Antibody variants against a bacterial TfoX domain protein

The target was a bacterial TfoX N-terminal domain-containing protein, and the sequence used may represent only one domain of it.

Target sequence: MTMSPNFREYLVDQLEPFGPVTAKRMFGGGGLFRDGTMFALIADDVLYLKADEQNQADFEDRGMGPFFYEKKDRKEPVKMSYWEVPPNVLEDPGELCQWAVRAWEAARRSGTGKKNKKKAGAAPGGAQ

The binder was an antibody Fv, numbered here sequentially along each chain.

Starting sequences: VH: QITLKESGPTLVKPTQTLTLTCTFSGFAADDELVALSWIRQPPGKALEWLASILGLEAFFYNPSLKSRLTVTKDTSKNQVVLTMTNMDPVDTATYYCARFDELWFSYWGQGTLVTVSS VL: DIQMTQSPSSLSTSVGDRVTITCRASQDIDDELAWYQQKPGKAPKLLIYDATNLVSGVASRFSGSGSGTDFTFTISSLQPEDVATYFCQQNSGESFTFGQGTKLEIK

Folding the sequences together gives this model.
């Protein structure tokens, strides 16, 4: 799982209109944050954006899929709530920022920001 | 006031499976920014990272030990459990639970010494 | 796997002296390095993160510098309570790896 320095720099540039974005490396890959909310995941220099019921169709309509990782003790991959950004969206800063706003909103609905330390179990917009 | 506490056996025989539990408090069990981690230190030697769970579902293992390690997380009990198979005397160490986030490993348990001997 | 080479392995010096400990990474890790203090029988305590940032509440005599592959930890004026083992740790690779430590003693 990797986030190269060149890919990180590219994404920060593309996302400038969205707002100040910070990156945190962990386990070779990374997370992208705005205002303390993780809205994106980077693995193997691929950008994945947070999705829930309200924005997941955007990815499905473009033939994109969620990020999967394999658990050591399971045969089937574990699906995460981060979905691959289409190449034509990634290359267009205006569209990328619109998708990033929706991803950030999805992350806020799930409560991952933790600003008020509310317990898990708040009814997120992406209930399954 | 984040706390972490390791529990489990202090003596294990060679070939047995070690199970250690870390009970944590003071932060949300599902925080995607937090990696709860197991780190060991053989007497007089360097710290060695074993495994982490980031949030609920992202698991990371030391490649040299991956076949022997399993980490699980029970959010209802605020617990992370390490299982390590086929213990050997070289695995004698103090085992720590630690929390990794944007401030690195700022929070550690007290550690538990596990001795592996016949 | 990123190896951390720490030196010296031990150091004995006097109260008030300047202490310097180094870590070298086997590849460029940018600023993804932390320094820890560990006293006998205790868990490590984080002192410095992201190579240069002092943790809130840690004494100002501790400092860190460097980027890329070469990093330095400094105690500007050694105090008796600073007797401990000091470790570096990297967070750039897929694994967390630690230096083997420097045991600091007072003459």
């Amino acid at each position: 799982m990797t986030m190269s320095p060149n890919f990180r720099e590219y994404l920060v540039d593309q996302l400038e209109p969205f707002g100040p974005v910070t990156a945190k490396r962990m386990f070779g890959g990374g997370g992208l944050f705005r205002d303390g909310t993780m809205f994106a995941l980077i693995a193997d220099d691929v950008l994945y954006l947070k999705a829930d019921e309200q924005n997941q169709a955007d990815f499905e309509d473009r033939g994109m899929g969620p990020f999967f990782y394999e658990k050591k003790d399971r045969k089937e991959p574990v699906k995460m709530s981060y979905w691959e950004v289409p190449p034509n969206v990634l290359e267009d800063p205006g569209e990328l920022c619109q998708w990033a706003v929706r991803a950030w909103e999805a992350a806020r609905r799930s409560g991952t920001g933790k600003k008020n330390k509310k317990k898990a179990g708040a009814a997120p917009g992406g209930a399954q | 006031q984040i706390t972490l506490k390791e529990s489990g056996p202090t003596l294990v025989k060679p070939t047995q499976t070690l199970t250690l539990t870390c009970t944590f408090s003071g932060f949300a069990a599902d925080d995607e920014l937090v990696a709860l981690s197991w780190i060991r230190q053989p007497p007089g030697k360097a710290l060695e990272w074993l495994a982490s769970i980031l949030g609920l579902e992202a698991f990371f293992y030391n490649p040299s030990l991956k076949s022997r390690l399993t980490v699980t997380k029970d959010t209802s009990k605020n617990q992370v459990v390490l299982t390590m198979t086929n213990m050997d005397p070289v695995d004698t160490a103090t085992y720590y639970c630690a929390r990794f986030d944007e401030l690195w490993f700022s929070y550690w348990g007290q550690g538990t010494l596990v001795t592996v001997s016949s | 796997d990123i190896q951390m080479t720490q030196s010296p392995s031990s150091l004995s010096t006097s109260v008030g002296d300047r202490v310097t400990i180094t870590c070298r990474a086997s590849q460029d890790i940018d600023d993804e390095l932390a320094w820890y203090q560990q006293k006998p029988g205790k868990a490590p305590k984080l002192l410095i993160y992201d190579a240069t940032n002092l943790v809130s509440g840690v004494a100002s005599r501790f400092s860190g510098s460097g980027s890329g592959t070469d990093f330095t930890f400094t105690i500007s004026s050694l105090q008796p309570e600073d007797v401990a083992t000091y470790f570096c740790q990297q967070n750039s690779g897929e694994s967390f790896t630690f230096g083997q430590g420097t045991k600091l003693e007072i003459k």

The site included a strand and loop carrying target K24, R25, M26, F27 and G28, strand residues M38, K50 and Y82, and a loop bearing Y69, K71 and K72. In the starting model, target F27 lay among heavy-chain A35, W49, S52 and F60 and light-chain E94 and F96, while heavy-chain E32 formed a salt bridge with target K50. Every structure and binding verdict here came from computation, not from experiment.

1. The first mutant, A to S at position 28 in heavy-chain CDR-H1, left predicted binding about the same. The alanine had only grazed target K114, and the serine found no steady partner for its hydroxyl. The starting design remained the current lead.

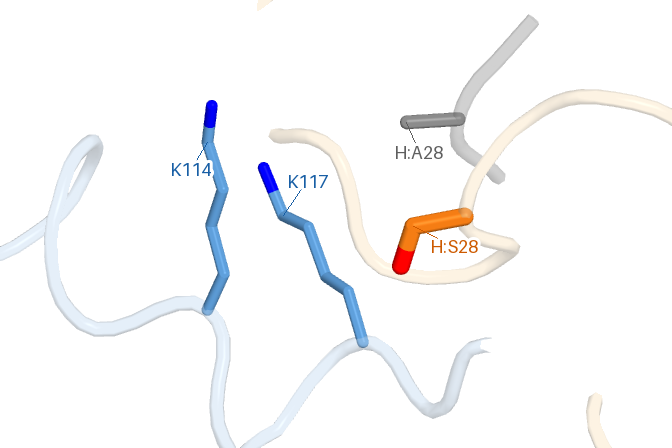
Heavy-chain A to S at position 28 with target K114 and K117, showing the old side chain in gray, the new one in orange and the target residues in blue. Only one of the repeated predictions is pictured each time, with dashes for its possible hydrogen bonds; only those that persist from model to model count as bonds in the text.

2. Combining L to N at position 33 in heavy-chain CDR-H1 with E to D at position 32 in light-chain CDR-L1 gave a predicted gain. The leucine had simply rested against target M38, whereas the asparagine lay against T37 and M38 and hydrogen-bonded to the backbone of G36 and M38. The light-chain glutamate had hardly engaged target R25, but the shorter aspartate formed a salt bridge with it. The pose shifted, and heavy-chain E102 picked up contacts with target K24 and F33. Either new polar pairing could have helped, and their effects could not be separated. Both mutations were carried forward.

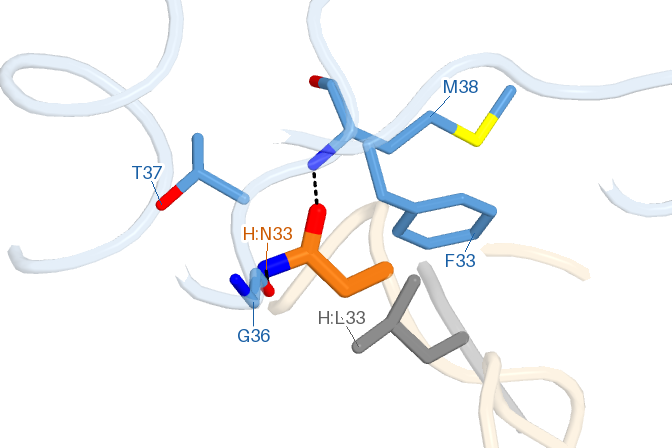
Heavy-chain L to N at position 33, with target F33, G36, T37 and M38.

3. In light-chain CDR-L3, S to G at position 92 was predicted to be tolerated, without benefit. The serine had brushed target R25 and G28, and the glycine kept only a faint touch on R25, so the side chain apparently contributed little. The current lead was unchanged.

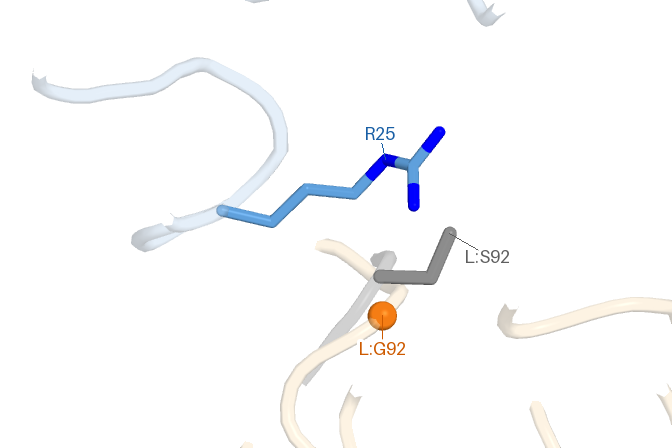
Light-chain S to G at position 92, with target R25.

4. A mutant carrying E to Y at position 57 in heavy-chain CDR-H2 and E to V at position 94 in light-chain CDR-L3 came out level in the prediction. The tyrosine leaned on target V78, as the glutamate had. The valine only skimmed target M1, F27 and G28, where its predecessor had sat against F27 and G28. The pose moved, but the more hydrophobic pair brought no evident net advantage, and neither mutation was kept.

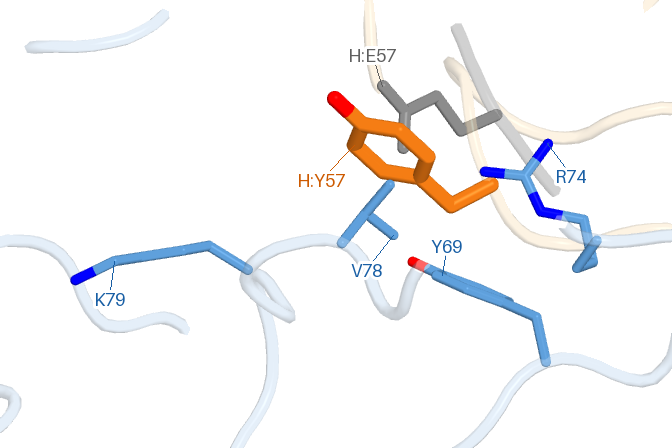
Heavy-chain E to Y at position 57, with target Y69, R74, V78 and K79.

5. Two heavy-chain CDR-H1 mutations, N to F at position 33 and A to Y at position 35, together produced a large predicted loss. In the current lead, the asparagine bonded to the target backbone at G36 and M38, and the alanine sat against target F27. The mutant could not be placed reliably on the target, so its contacts were unknown. Lost hydrogen bonds or crowding by the aromatic rings were plausible causes, though neither mutation could be blamed alone. Both were dropped.

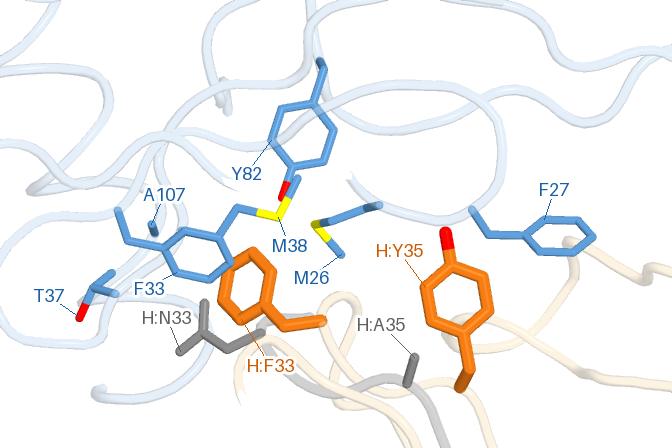
Heavy-chain N to F at position 33 and A to Y at position 35, with target M26, F27, F33, T37, M38, Y82 and A107.

6. Changing F to L at position 60 in heavy-chain CDR-H2 was predicted to diminish binding. The phenylalanine had contacted target F27, and the leucine met both F27 and Y69 in a shifted pose. Meanwhile, heavy-chain N33 exchanged its hydrogen bond to the target M38 backbone for one to Y82. The contacts alone did not explain the loss, although an aromatic ring may have fitted target F27 better than a branched chain. The current lead kept its phenylalanine.

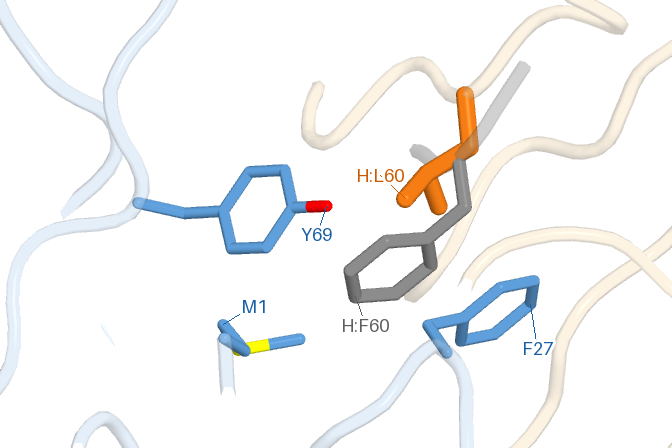
Heavy-chain F to L at position 60, with target M1, F27 and Y69.

7. Predicted binding held steady with E to T at position 102 in heavy-chain CDR-H3. The threonine preserved the contact with target F33 but lacked the backbone hydrogen bond to K24, suggesting that neither this bond nor the charge was critical here. The mutation was not adopted.

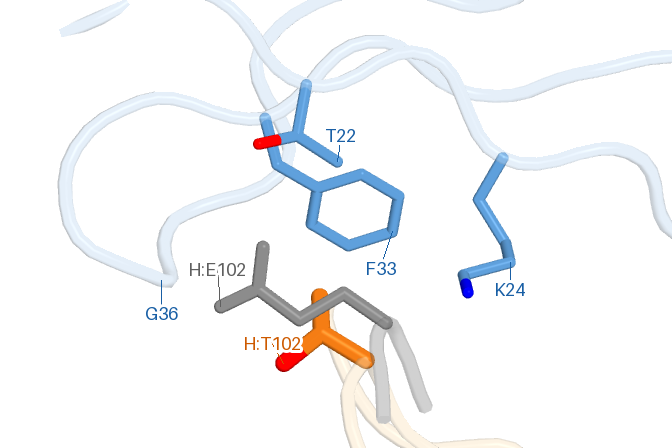
Heavy-chain E to T at position 102, with target T22, K24, F33 and G36.

8. The mutant with F to E at position 59 in heavy-chain CDR-H2 came out ahead in the prediction. In the current lead, the phenylalanine had offered just a backbone hydrogen bond to target Y69. With some movement of the pose, the glutamate retained that bond, lay along target K71 and formed a salt bridge with it. An acid probably suited this lysine-rich loop better than a neutral ring did. This mutant became the current lead.

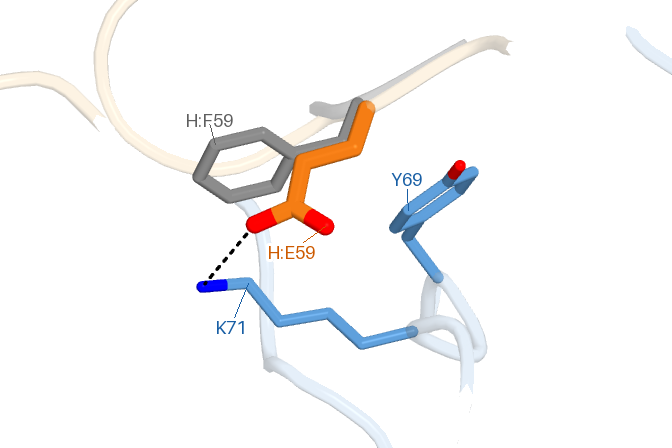
Heavy-chain F to E at position 59, with target Y69 and K71.

9. In heavy-chain CDR-H3, W to G at position 104 brought a large predicted gain. Both residues made only glancing contact with target K24, so the position's own contacts did not account for it. The pose shifted, however, bringing heavy-chain A28 against target G111 and giving heavy-chain L103 a backbone hydrogen bond to target K24. Removing the bulky indole, or adding glycine's flexibility, may have let the loop settle more favorably. The glycine was carried forward.

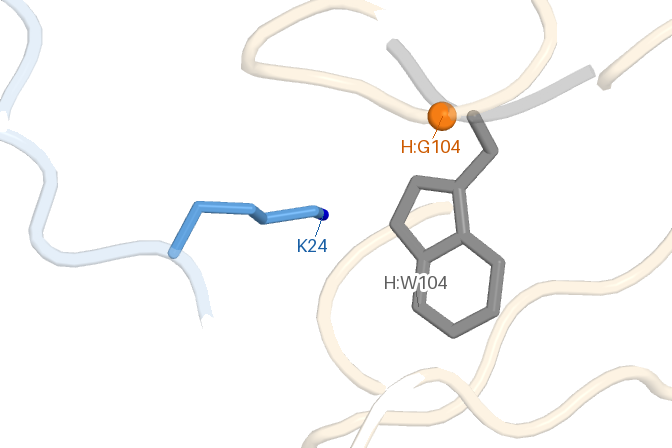
Heavy-chain W to G at position 104, with target K24.

10. Tried again on the current lead, A to S at position 28 in heavy-chain CDR-H1 was predicted to be neutral. The alanine now rested on target G111, whereas the serine only brushed S110 and G111. Heavy-chain E57 gained a contact with target K71, but with no net benefit the alanine stayed.

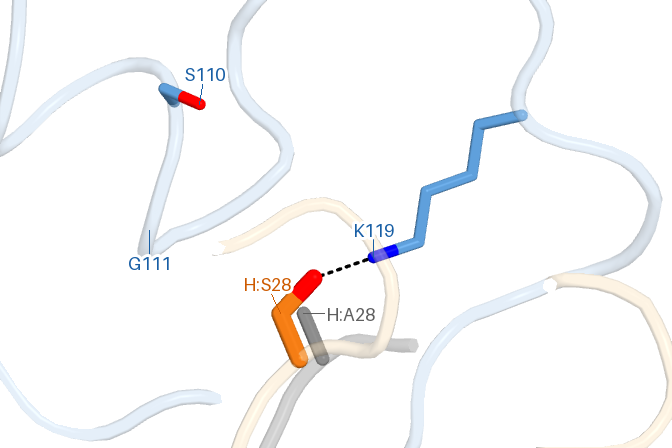
Heavy-chain A to S at position 28, with target S110, G111 and K119.

11. The mutation A to I at position 35 in heavy-chain CDR-H1 was predicted to be advantageous. The alanine had reached only target F27, while the isoleucine reached M26 as well, plausibly filling spare room beside these hydrophobic side chains. Elsewhere, heavy-chain N33 and L54 gained contacts with target K50 and M80, respectively, and heavy-chain E102 hydrogen-bonded to the target G36 backbone. The isoleucine joined the current lead.

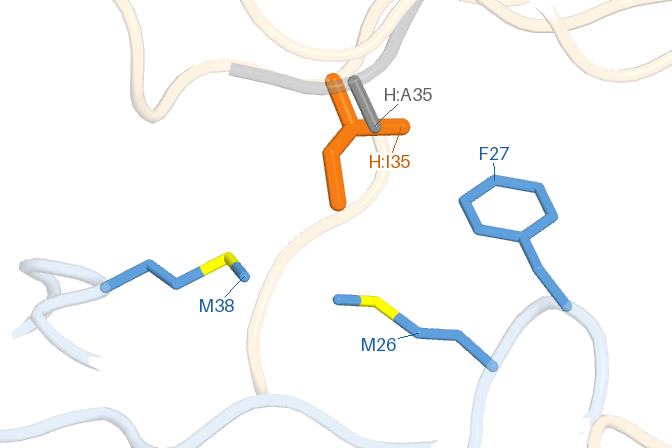
Heavy-chain A to I at position 35, with target M26, F27 and M38.

12. A heavy-chain mutant with N to I at position 33 in CDR-H1 and S to K at position 52 in CDR-H2 came out behind in the prediction. The isoleucine touched target M38 and Y82 but could not reproduce the asparagine's hydrogen bonds to Y82 and the A107 backbone. The lysine kept the serine's contact with target F27 and added a hydrogen bond to the M26 backbone. As the pose shifted, heavy-chain E32 traded its bond to target S110 for new contacts at M80 and S81, heavy-chain A28 left target G111, and heavy-chain I35 left target F27. The missing amide or a long, charged side chain beside target F27 could have been responsible. Neither mutation was kept.

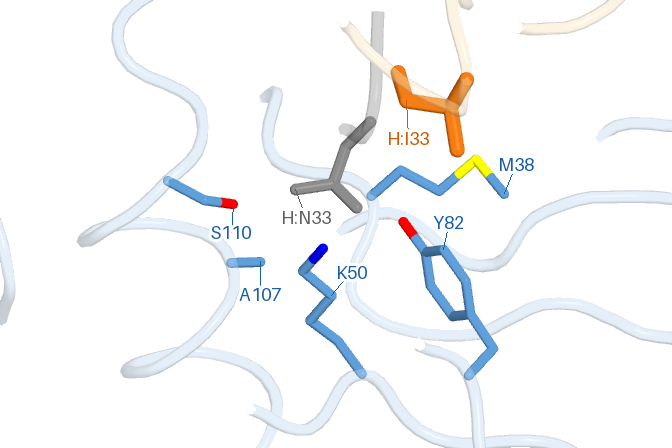
Heavy-chain N to I at position 33, with target M38, K50, Y82, A107 and S110.

13. In the light-chain framework, Y to H at position 49 made no appreciable difference to predicted binding. The tyrosine had scarcely reached target K24 and the histidine made no lasting contact, consistent with a peripheral position. The current lead stood.

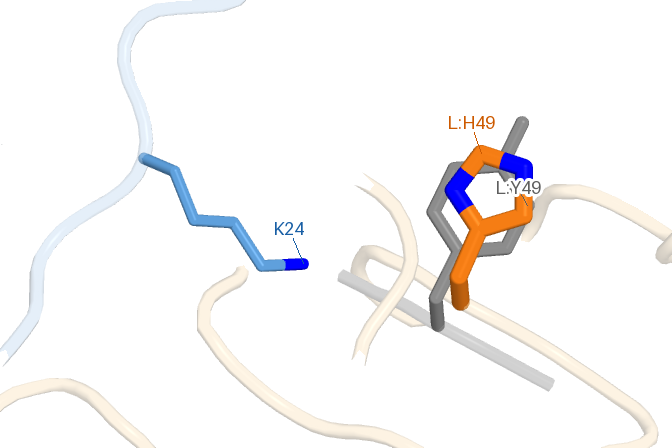
Light-chain Y to H at position 49, with target K24.

14. The mutation E to A at position 102 in heavy-chain CDR-H3 was predicted to be tolerated, with no gain. The alanine kept the backbone hydrogen bond to target K24 and the contact with F33, but gave up the glutamate's interactions with T22 and G36. Heavy-chain N33 also lost touch with target M38. As with threonine, the acidic side chain appeared dispensable, and the current lead was retained.

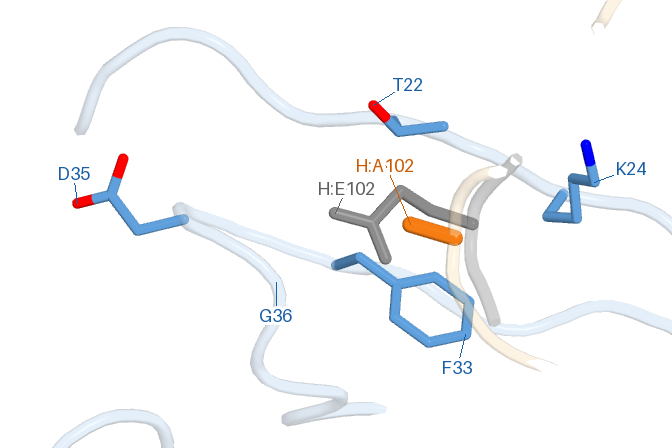
Heavy-chain E to A at position 102, with target T22, K24, F33, D35 and G36.

The best design overall was mutant 11, which came out far ahead of the start in the prediction. Its heavy chain carried L to N at position 33, A to I at position 35, F to E at position 59 and W to G at position 104, and its light chain carried E to D at position 32.

Final sequences: VH: QITLKESGPTLVKPTQTLTLTCTFSGFAADDENVILSWIRQPPGKALEWLASILGLEAEFYNPSLKSRLTVTKDTSKNQVVLTMTNMDPVDTATYYCARFDELGFSYWGQGTLVTVSS VL: DIQMTQSPSSLSTSVGDRVTITCRASQDIDDDLAWYQQKPGKAPKLLIYDATNLVSGVASRFSGSGSGTDFTFTISSLQPEDVATYFCQQNSGESFTFGQGTKLEIK

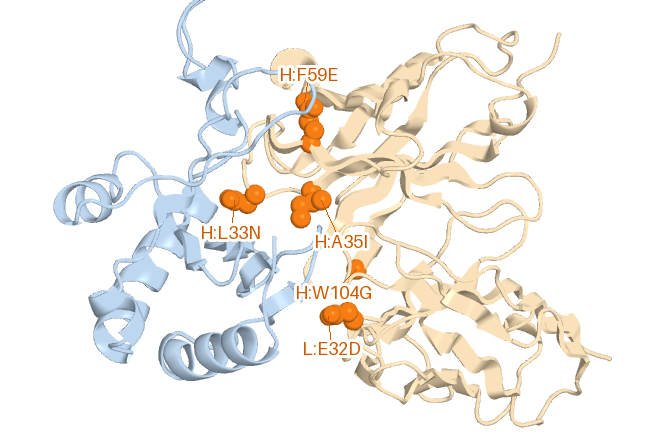
The whole final complex, with the target in pale blue, the binder in pale orange and the side chains that differ from the start as orange spheres.

The predictions favored a largely hydrophobic cradle for target M26 and F27, built from heavy-chain I35, W49, S52, F60 and F100 and light-chain F96. Within it, isoleucine was preferred to alanine at heavy-chain position 35, and phenylalanine to leucine at position 60. Around it, acids met the target's basic residues: heavy-chain E59 paired with target K71, heavy-chain E32 with target K50, and light-chain D32 with target R8 and R25, although only E59 was tested alone. A hydrogen-bonding asparagine appeared to suit heavy-chain position 33, with the caveat that it always changed alongside another residue. At heavy-chain position 104, glycine was strongly favored over tryptophan.

The predictions argued against paired aromatics at heavy-chain positions 33 and 35, and against combining heavy-chain I33 with K52. The mutations tried at heavy-chain positions 28, 57 and 102 and light-chain positions 49, 92 and 94 made little difference. Overall, the models favored a snug but uncrowded fit around target F27, acidic partners for the surrounding lysines and arginines, and minimal bulk at heavy-chain position 104.